# Reading substitutions in a minibinder against an ABM domain-containing protein

The target is a bacterial ABM domain-containing protein.

Target sequence: MLTVVAKLSAKPGRGDELAAILAEQVAAVVKAEPDCLVYRLHRSKKNPDLFLFYEQYRSDAAFDAHRKGPHLAAFRERRDPLVAGPPEVEFYLSSTD

Starting binder: GERPLTPEERREEFEKLATLVIVYLGDVEEYLRRKARELGRPPTIEEAGRFIMEFFRRQFAGYPFPSSAPEIMAEVLRQ

In silico complex, binder last:
Amino acid sequence: MLTVVAKLSAKPGRGDELAAILAEQVAAVVKAEPDCLVYRLHRSKKNPDLFLFYEQYRSDAAFDAHRKGPHLAAFRERRDPLVAGPPEVEFYLSSTD
Amino acid sequence: GERPLTPEERREEFEKLATLVIVYLGDVEEYLRRKARELGRPPTIEEAGRFIMEFFRRQFAGYPFPSSAPEIMAEVLRQ
């Protein structure tokens, strides 16, 4: 099982616009990717332009399907003009249940 | 002019670019396929590094990737 933590910052003041697109992205992933076991979006309490994804995939193959998905590519084209820079991403292996 | 990266800054940039390719692999592969069709041949590793950074600079317009990013990307691809 692969855990992914991704942080994404909106350009200053663009947080609400980004949030709307990211909510659509979450809904699409949850519907289309049964082996993406957790896909949760969080918004920073202190900085409304900062977002965190907490993601869990059944396998490396499940993550590969996610990152190569055409629906994700389409969301990236819509969302990336609103972001301040590339996402910051870290990968974890589950060490407990 | 932009100053050269220190060895530590270069290593950090390498890791960031490697992660970004991992996360954006589908987009990167599609972009490289388009560039290969335009060339009429597969790109070299050095060309691929430049094309991938062209894609990311466009994707994240305004973000200050270092001028050495295409060379660092070529190193990422050699791994």

Nothing here was tested in a laboratory: structures and outcomes alike are computed predictions.

## Trial 1: T19L+F60V+Y63M

Binder Thr19 rests against target Val89, while the binder's loop residues Phe60 and Tyr63 both cover target Gly85 and Pro86, with Phe60 also reaching Asp80, Val83 and Pro87. What happens when all three become aliphatic?

Result: Predicted affinity decreases sharply, and no reliable binding arrangement emerges. Losing the broad aromatic rings may matter, but the substitutions cannot be judged separately.

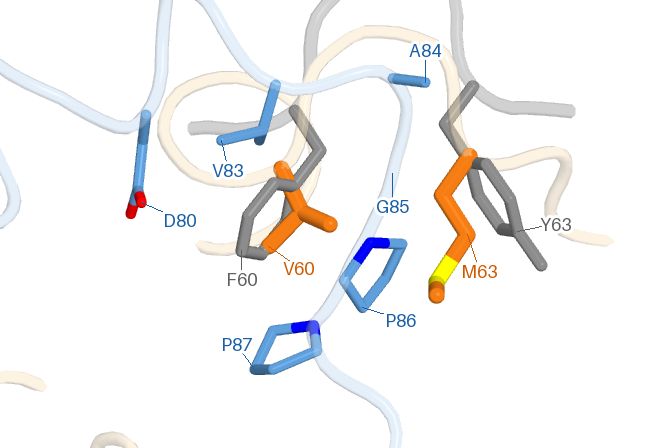
F60V and Y63M overlaid on the earlier pose near target Gly85, Pro86 and Pro87, with old side chains gray, new ones orange and target residues blue. The close-ups each come from a single predicted structure, whose polar contacts are dashed; the text counts only contacts that most of the models share.

## Trial 2: I22Y

Ile22, in the binder's first helix, touches target Phe91 and hydrogen-bonds through its backbone to target Arg67. How does a larger, aromatic side chain fare?

Result: The predicted effect is positive, and I22Y enters the running best. Tyr22 keeps both interactions and adds packing against target Phe63 and Arg67, although binder Leu25 loses contact with target Lys68. The ring probably fills this partly aromatic patch more completely.

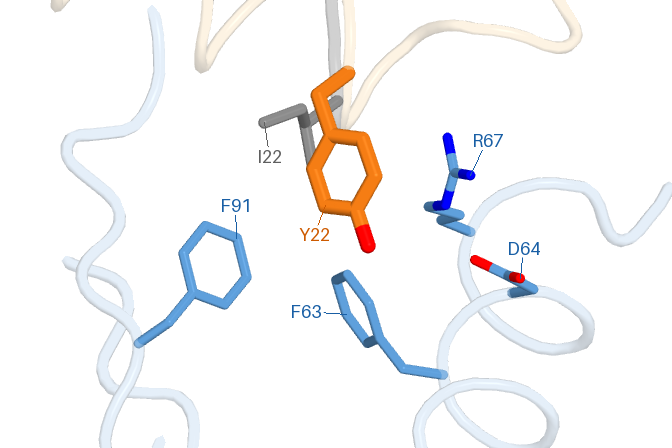
I22Y with target Phe63, Asp64, Arg67 and Phe91.

## Trial 3: T19V+Q59M+F65M

Binder Thr19 now only grazes target Val89 and Phe91. Gln59, in the binder's second helix, hydrogen-bonds to target Asp80, and the binder's loop residue Phe65 lies against target Pro86. Do valine and two methionines suit these places?

Result: The combination is predicted to impair binding severely, leaving the docking uncertain. Methionine cannot replace glutamine's hydrogen bond, which is one possible cause.

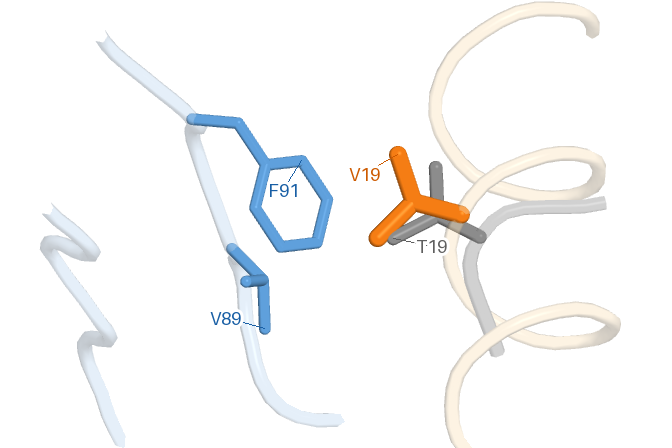
T19V beside target Val89 and Phe91.

## Trial 4: V23N

Val23, in the binder's first helix, sits against target Val89, and its backbone hydrogen-bonds to target Arg76. What does a polar amide do here?

Result: The predicted effect is strongly negative, with no dependable placement of the binder. Asparagine would probably shed water here without finding partners for its amide.

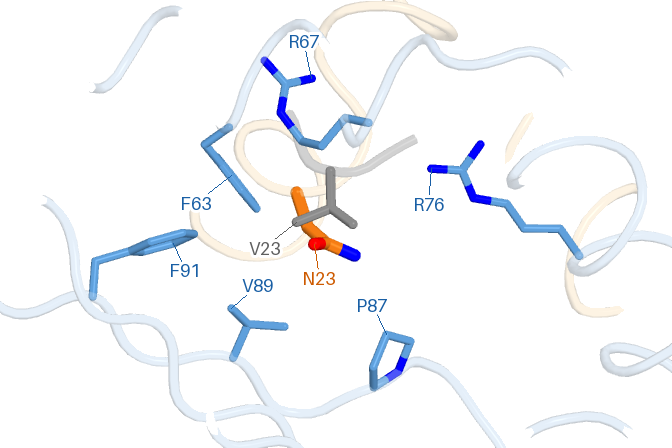
V23N among target Phe63, Arg67, Arg76, Pro87, Val89 and Phe91.

## Trial 5: L25R

Leu25, further along that helix, leans on target Arg67. How does arginine compare?

Result: This variant is far inferior by the score. Arg25 still touches target Arg67, but brings positive charge close to both it and Lys68, so repulsion is the likely cost.

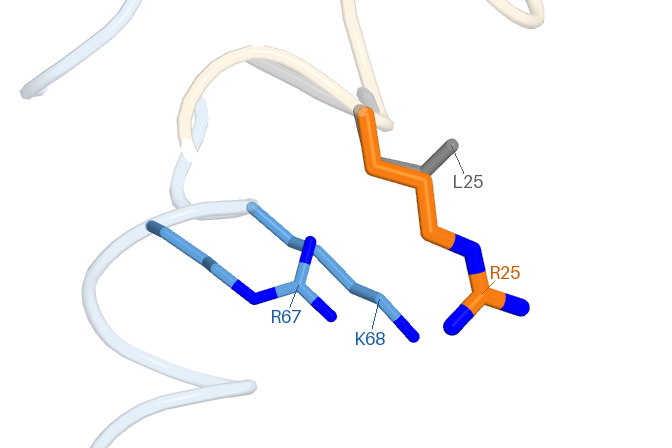
L25R next to target Arg67 and Lys68.

## Trial 6: F65H

Binder Phe65 contacts target Pro86. Can histidine's smaller, more polar ring do the same job?

Result: Predicted affinity decreases greatly. His65 makes no lasting contact with the target, suggesting that the proline needs a larger nonpolar face.

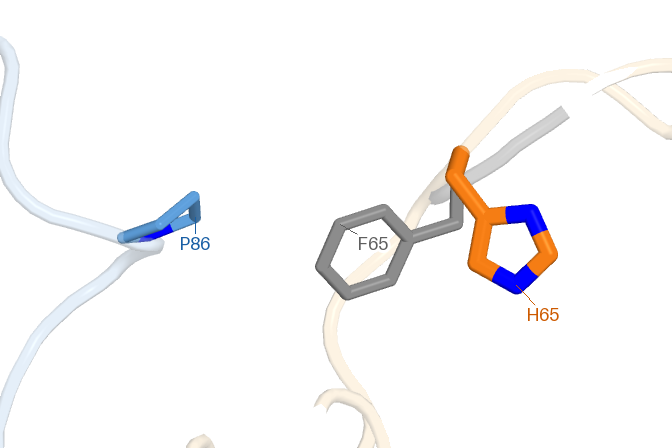
F65H beside target Pro86.

## Trial 7: L20V

From the binder's first helix, Leu20 meets target Pro86 and Pro87. What follows from shortening it to valine?

Result: L20V is predicted to impair binding. Val20 keeps target Pro86 but loses Pro87, presumably for lack of reach.

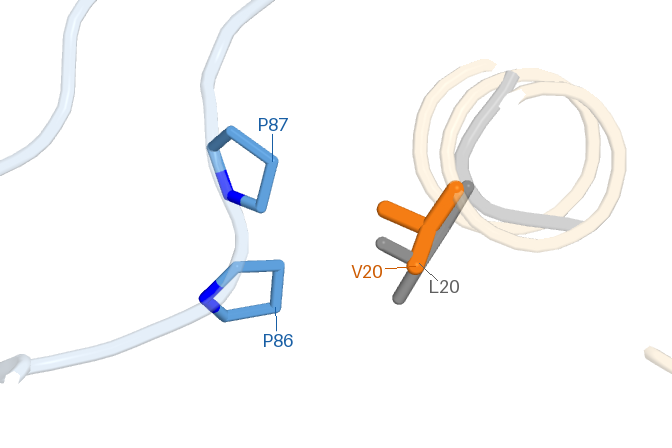
L20V with target Pro86 and Pro87.

## Trial 8: T19F+Y24W+L25E

In the binder's first helix, Thr19 skims target Val89 and Phe91, and Leu25 touches target Arg67. Binder Tyr24 lies against target Arg76 and Pro87 and hydrogen-bonds to Asp80. What do two bulkier side chains and an acid bring?

Result: The predicted effect is heavily negative, and no trustworthy complex forms. Crowding or the loss of tyrosine's hydroxyl could be responsible, and any benefit from glutamate near target Arg67 remains unknown.

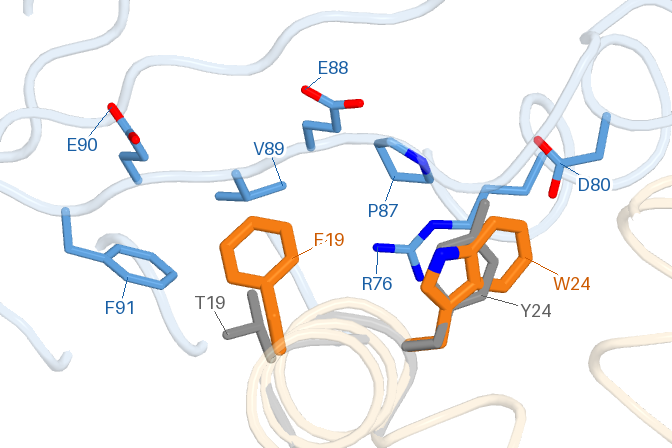
Y24W and T19F overlaid on the earlier pose near target Arg76, Asp80, Pro87, Val89 and Phe91.

## Trial 9: D27E

Asp27, in the binder's first helix, forms a salt bridge with target Arg76. Does an extra methylene matter?

Result: Predicted affinity increases, and D27E joins I22Y in the running best. Glu27 retains the salt bridge and also touches target Ala73. The longer chain seems to add packing without giving up the charge pair.

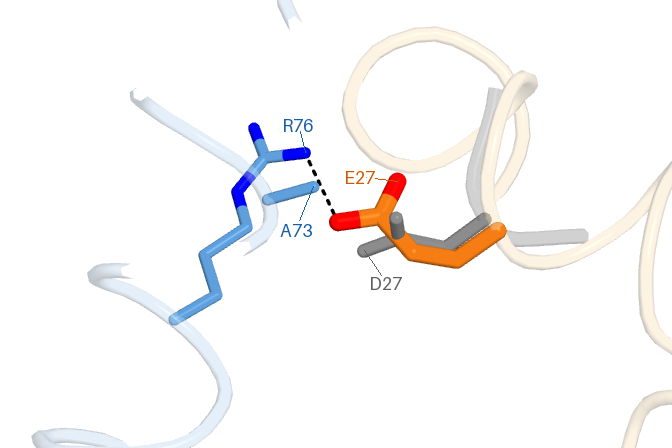
D27E with target Ala73 and Arg76.

## Trial 10: Q59G

Binder Gln59 both rests on target Asp80 and hydrogen-bonds to it. What if the side chain is removed?

Result: Q59G is predicted to impair binding greatly. Gly59 only brushes target Asp80 and Val83. Binder Tyr24 and Phe60 also lose interactions with Asp80, and binder Val23 loses its bond to target Arg76. Glutamine may support this whole network, and glycine may also loosen the helix.

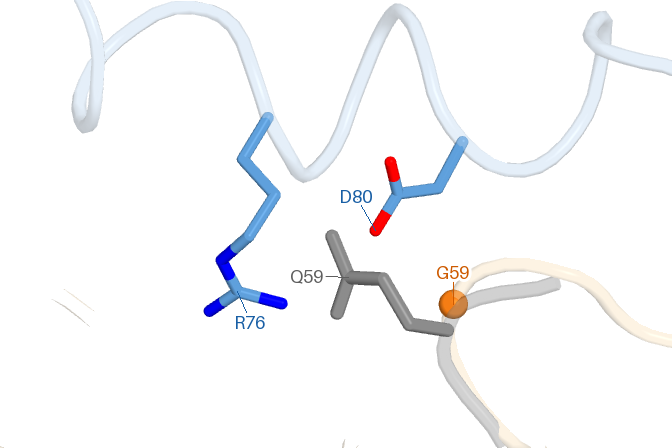
Q59G near target Arg76 and Asp80.

## Trial 11: Y24L

Binder Tyr24 contacts target Arg76 and Pro87 while hydrogen-bonding to Asp80. Is a hydrophobic leucine enough?

Result: By the score, the variant is much inferior. Leu24 has no persistent target contact, and binder Val23, Glu27 and Gln59 each lose an interaction. New contacts, from binder Thr19 to target Val89 and binder Tyr22 to target Asp64, do not compensate. Tyrosine's ring and hydroxyl appear to anchor this region.

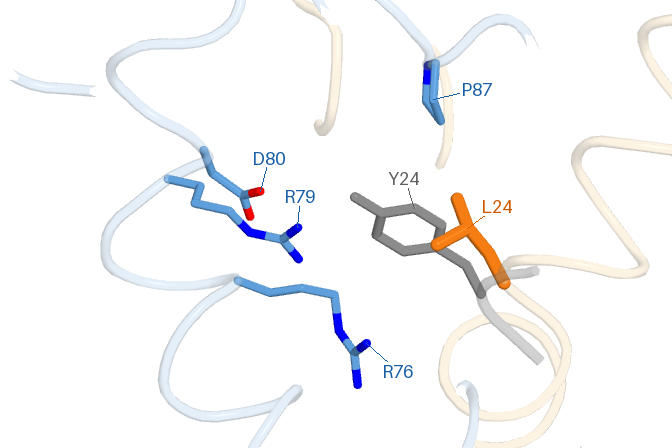
Y24L among target Arg76, Arg79, Asp80 and Pro87.

## Trial 12: Y24R+F60Y+Y63H

Binder Tyr24 links target Arg76, Asp80 and Pro87. Binder Phe60 spans target Asp80, Val83 and Gly85 through Pro87, and binder Tyr63 covers Gly85 and Pro86. How do more polar replacements fare?

Result: Predicted affinity decreases steeply. Arg24 forms a salt bridge with target Asp80 but sits near the like charges of Arg76 and Arg79. Tyr60 loses target Asp80, His63 loses Gly85, and binder Val23, Glu27 and Gln59 also give up interactions. Repulsion and reduced packing may both contribute.

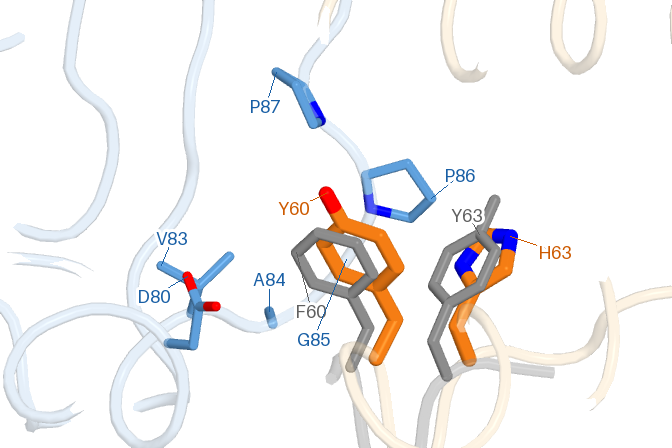
F60Y and Y63H near target Asp80, Val83, Gly85, Pro86 and Pro87.

## Trial 13: Q59M

Binder Gln59 lies against target Asp80 and donates a hydrogen bond to it. What does methionine, similar in size, do on its own?

Result: The predicted effect is strongly negative. Met59 scarcely reaches target Asp80. Binder Thr19 gains contact with target Val89, but binder Val23 and Tyr24 lose their hydrogen bonds and Glu27 leaves target Ala73. Taken with Q59G, this suggests that position 59 needs a polar partner for Asp80.

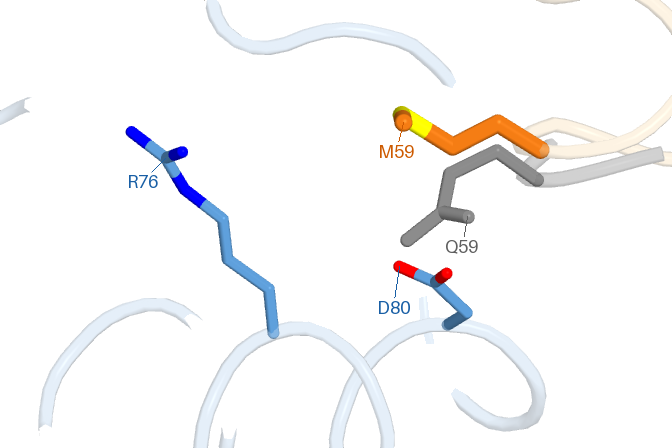
Q59M near target Arg76 and Asp80.

## Trial 14: E27N

Binder Glu27 touches target Ala73 and pairs with Arg76. How does a neutral amide compare?

Result: E27N is inferior by the score. Asn27 still touches target Ala73 and hydrogen-bonds to its backbone, to Arg76 and to Glu77, while binder Tyr24 gains packing on target Asp80. These additions apparently fail to repay the lost salt bridge.

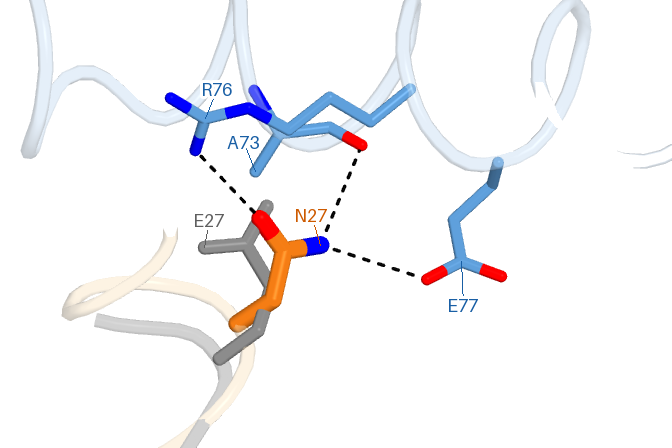
E27N with target Ala73, Arg76 and Glu77.

## Trial 15: L20M+F60I+F65M

Binder Leu20, Phe60 and Phe65 converge on target Pro86, with Phe60 extending to Asp80, Val83, Gly85 and Pro87. Will other hydrophobic shapes serve?

Result: Together they are predicted to impair binding badly, and the binder's position becomes uncertain. Flat rings may fit this proline loop better than flexible or branched chains, though no substitution is isolated.

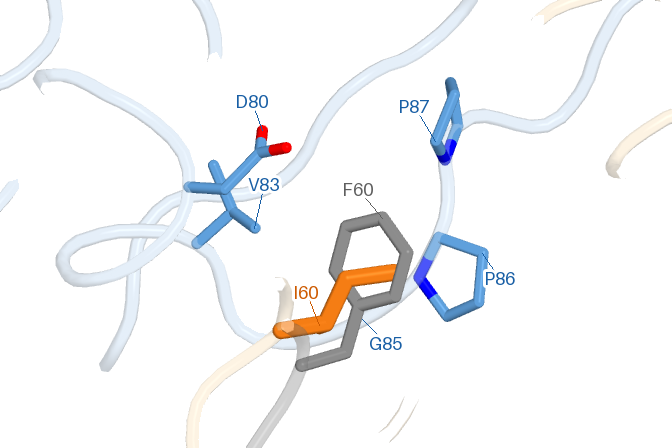
F60I overlaid on the earlier pose near target Asp80, Val83, Gly85, Pro86 and Pro87.

## Trial 16: Y24L+L25Y+Y63M

Binder Tyr24 engages target Arg76, Asp80 and Pro87, binder Leu25 now just grazes target Arg67 and Lys68, and binder Tyr63 covers target Gly85 and Pro86. What if both tyrosines are replaced and another appears at position 25?

Result: Predicted affinity decreases drastically, with no credible docking. Y24L was already costly alone and could account for this, so little is learned about the others.

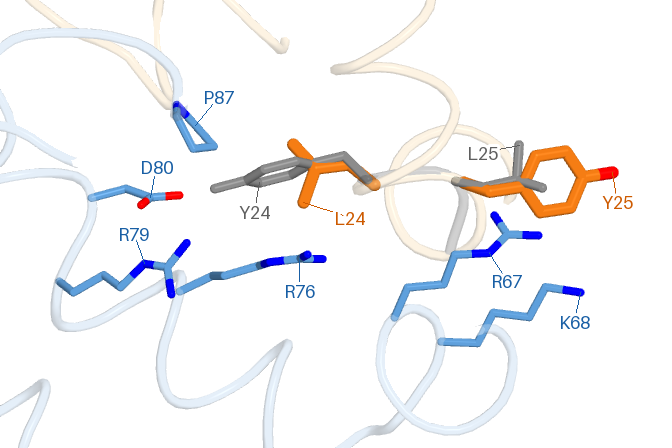
Y24L and L25Y overlaid on the earlier pose near target Arg67, Lys68, Arg76, Asp80 and Pro87.

## Trial 17: Y22A+V23W+A61Y

Binder Tyr22 contacts target Phe63, Arg67 and Phe91, and binder Val23 meets target Val89 and Arg76. Ala61, in the binder's loop, lightly touches target Lys11. What comes of shrinking the first and enlarging the other two?

Result: The design is far inferior by the score and lacks a reliable bound arrangement. Alanine gives up the ring's packing and tryptophan may crowd valine's site, but their shares are unknown.

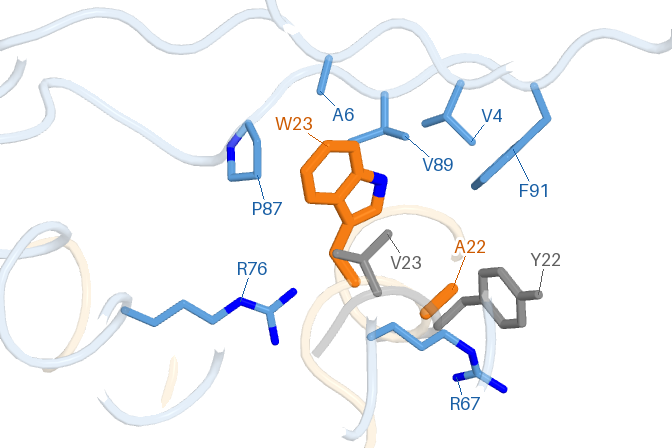
V23W and Y22A overlaid on the earlier pose near target Arg67, Arg76, Val89 and Phe91.

## Trial 18: V21L+L25A+Q59R

In the binder's first helix, Val21 has no regular target contact and Leu25 skims target Arg67 and Lys68. Binder Gln59 touches and hydrogen-bonds to target Asp80. What do leucine, alanine and arginine make of these sites?

Result: The combination is predicted to improve binding, and all three enter the running best. Arg59 lies against target Asp80 and forms a salt bridge with it, Leu21 stays clear of the target, and Ala25 only brushes Arg67. The charge pair is a plausible cause, but Q59R was never tried alone.

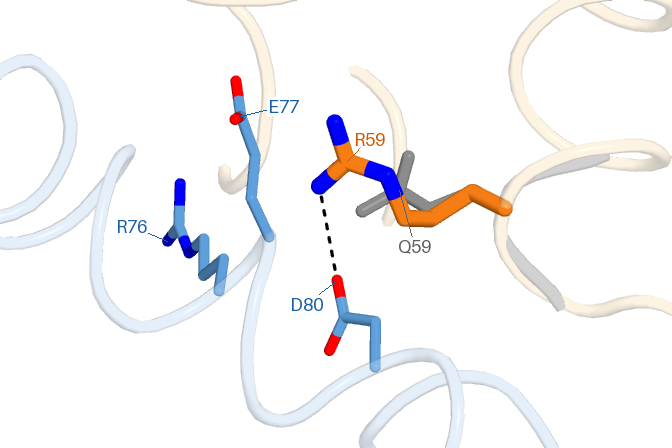
Q59R with target Arg76, Glu77 and Asp80.

## The overall best design

The best design carries V21L+I22Y+L25A+D27E+Q59R. It is far superior to the start by the score, and its interface is predicted with confidence.

Final binder: GERPLTPEERREEFEKLATLLYVYAGEVEEYLRRKARELGRPPTIEEAGRFIMEFFRRRFAGYPFPSSAPEIMAEVLRQ

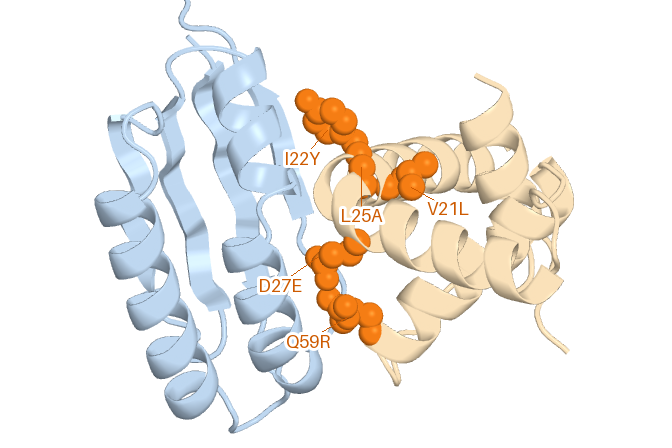
The final complex, with the target pale blue, the binder pale orange and side chains that differ from the start as orange spheres.

## What this target wants

The predictions favor nonpolar cover for the target's loop around Pro86, supplied by binder Leu20, Phe60, Tyr63 and Phe65. Single substitutions support leucine's reach at position 20 and phenylalanine at 65, while positions 60 and 63 changed only in combinations. Nearby, they favor binder Tyr22 against target Phe63, Arg67 and Phe91, and a compact, nonpolar Val23 against target Val89.

Around target Arg76 and Asp80, they favor matched polar partners: binder Tyr24 with its ring and hydroxyl, glutamate at 27 for Arg76, and a long hydrogen-bond donor at 59 for Asp80, arginine in the best design.

They disfavor positive charge at binder position 25, an amide at 23, a neutral replacement for Glu27, and the loss of Tyr24 or of the polar side chain at 59.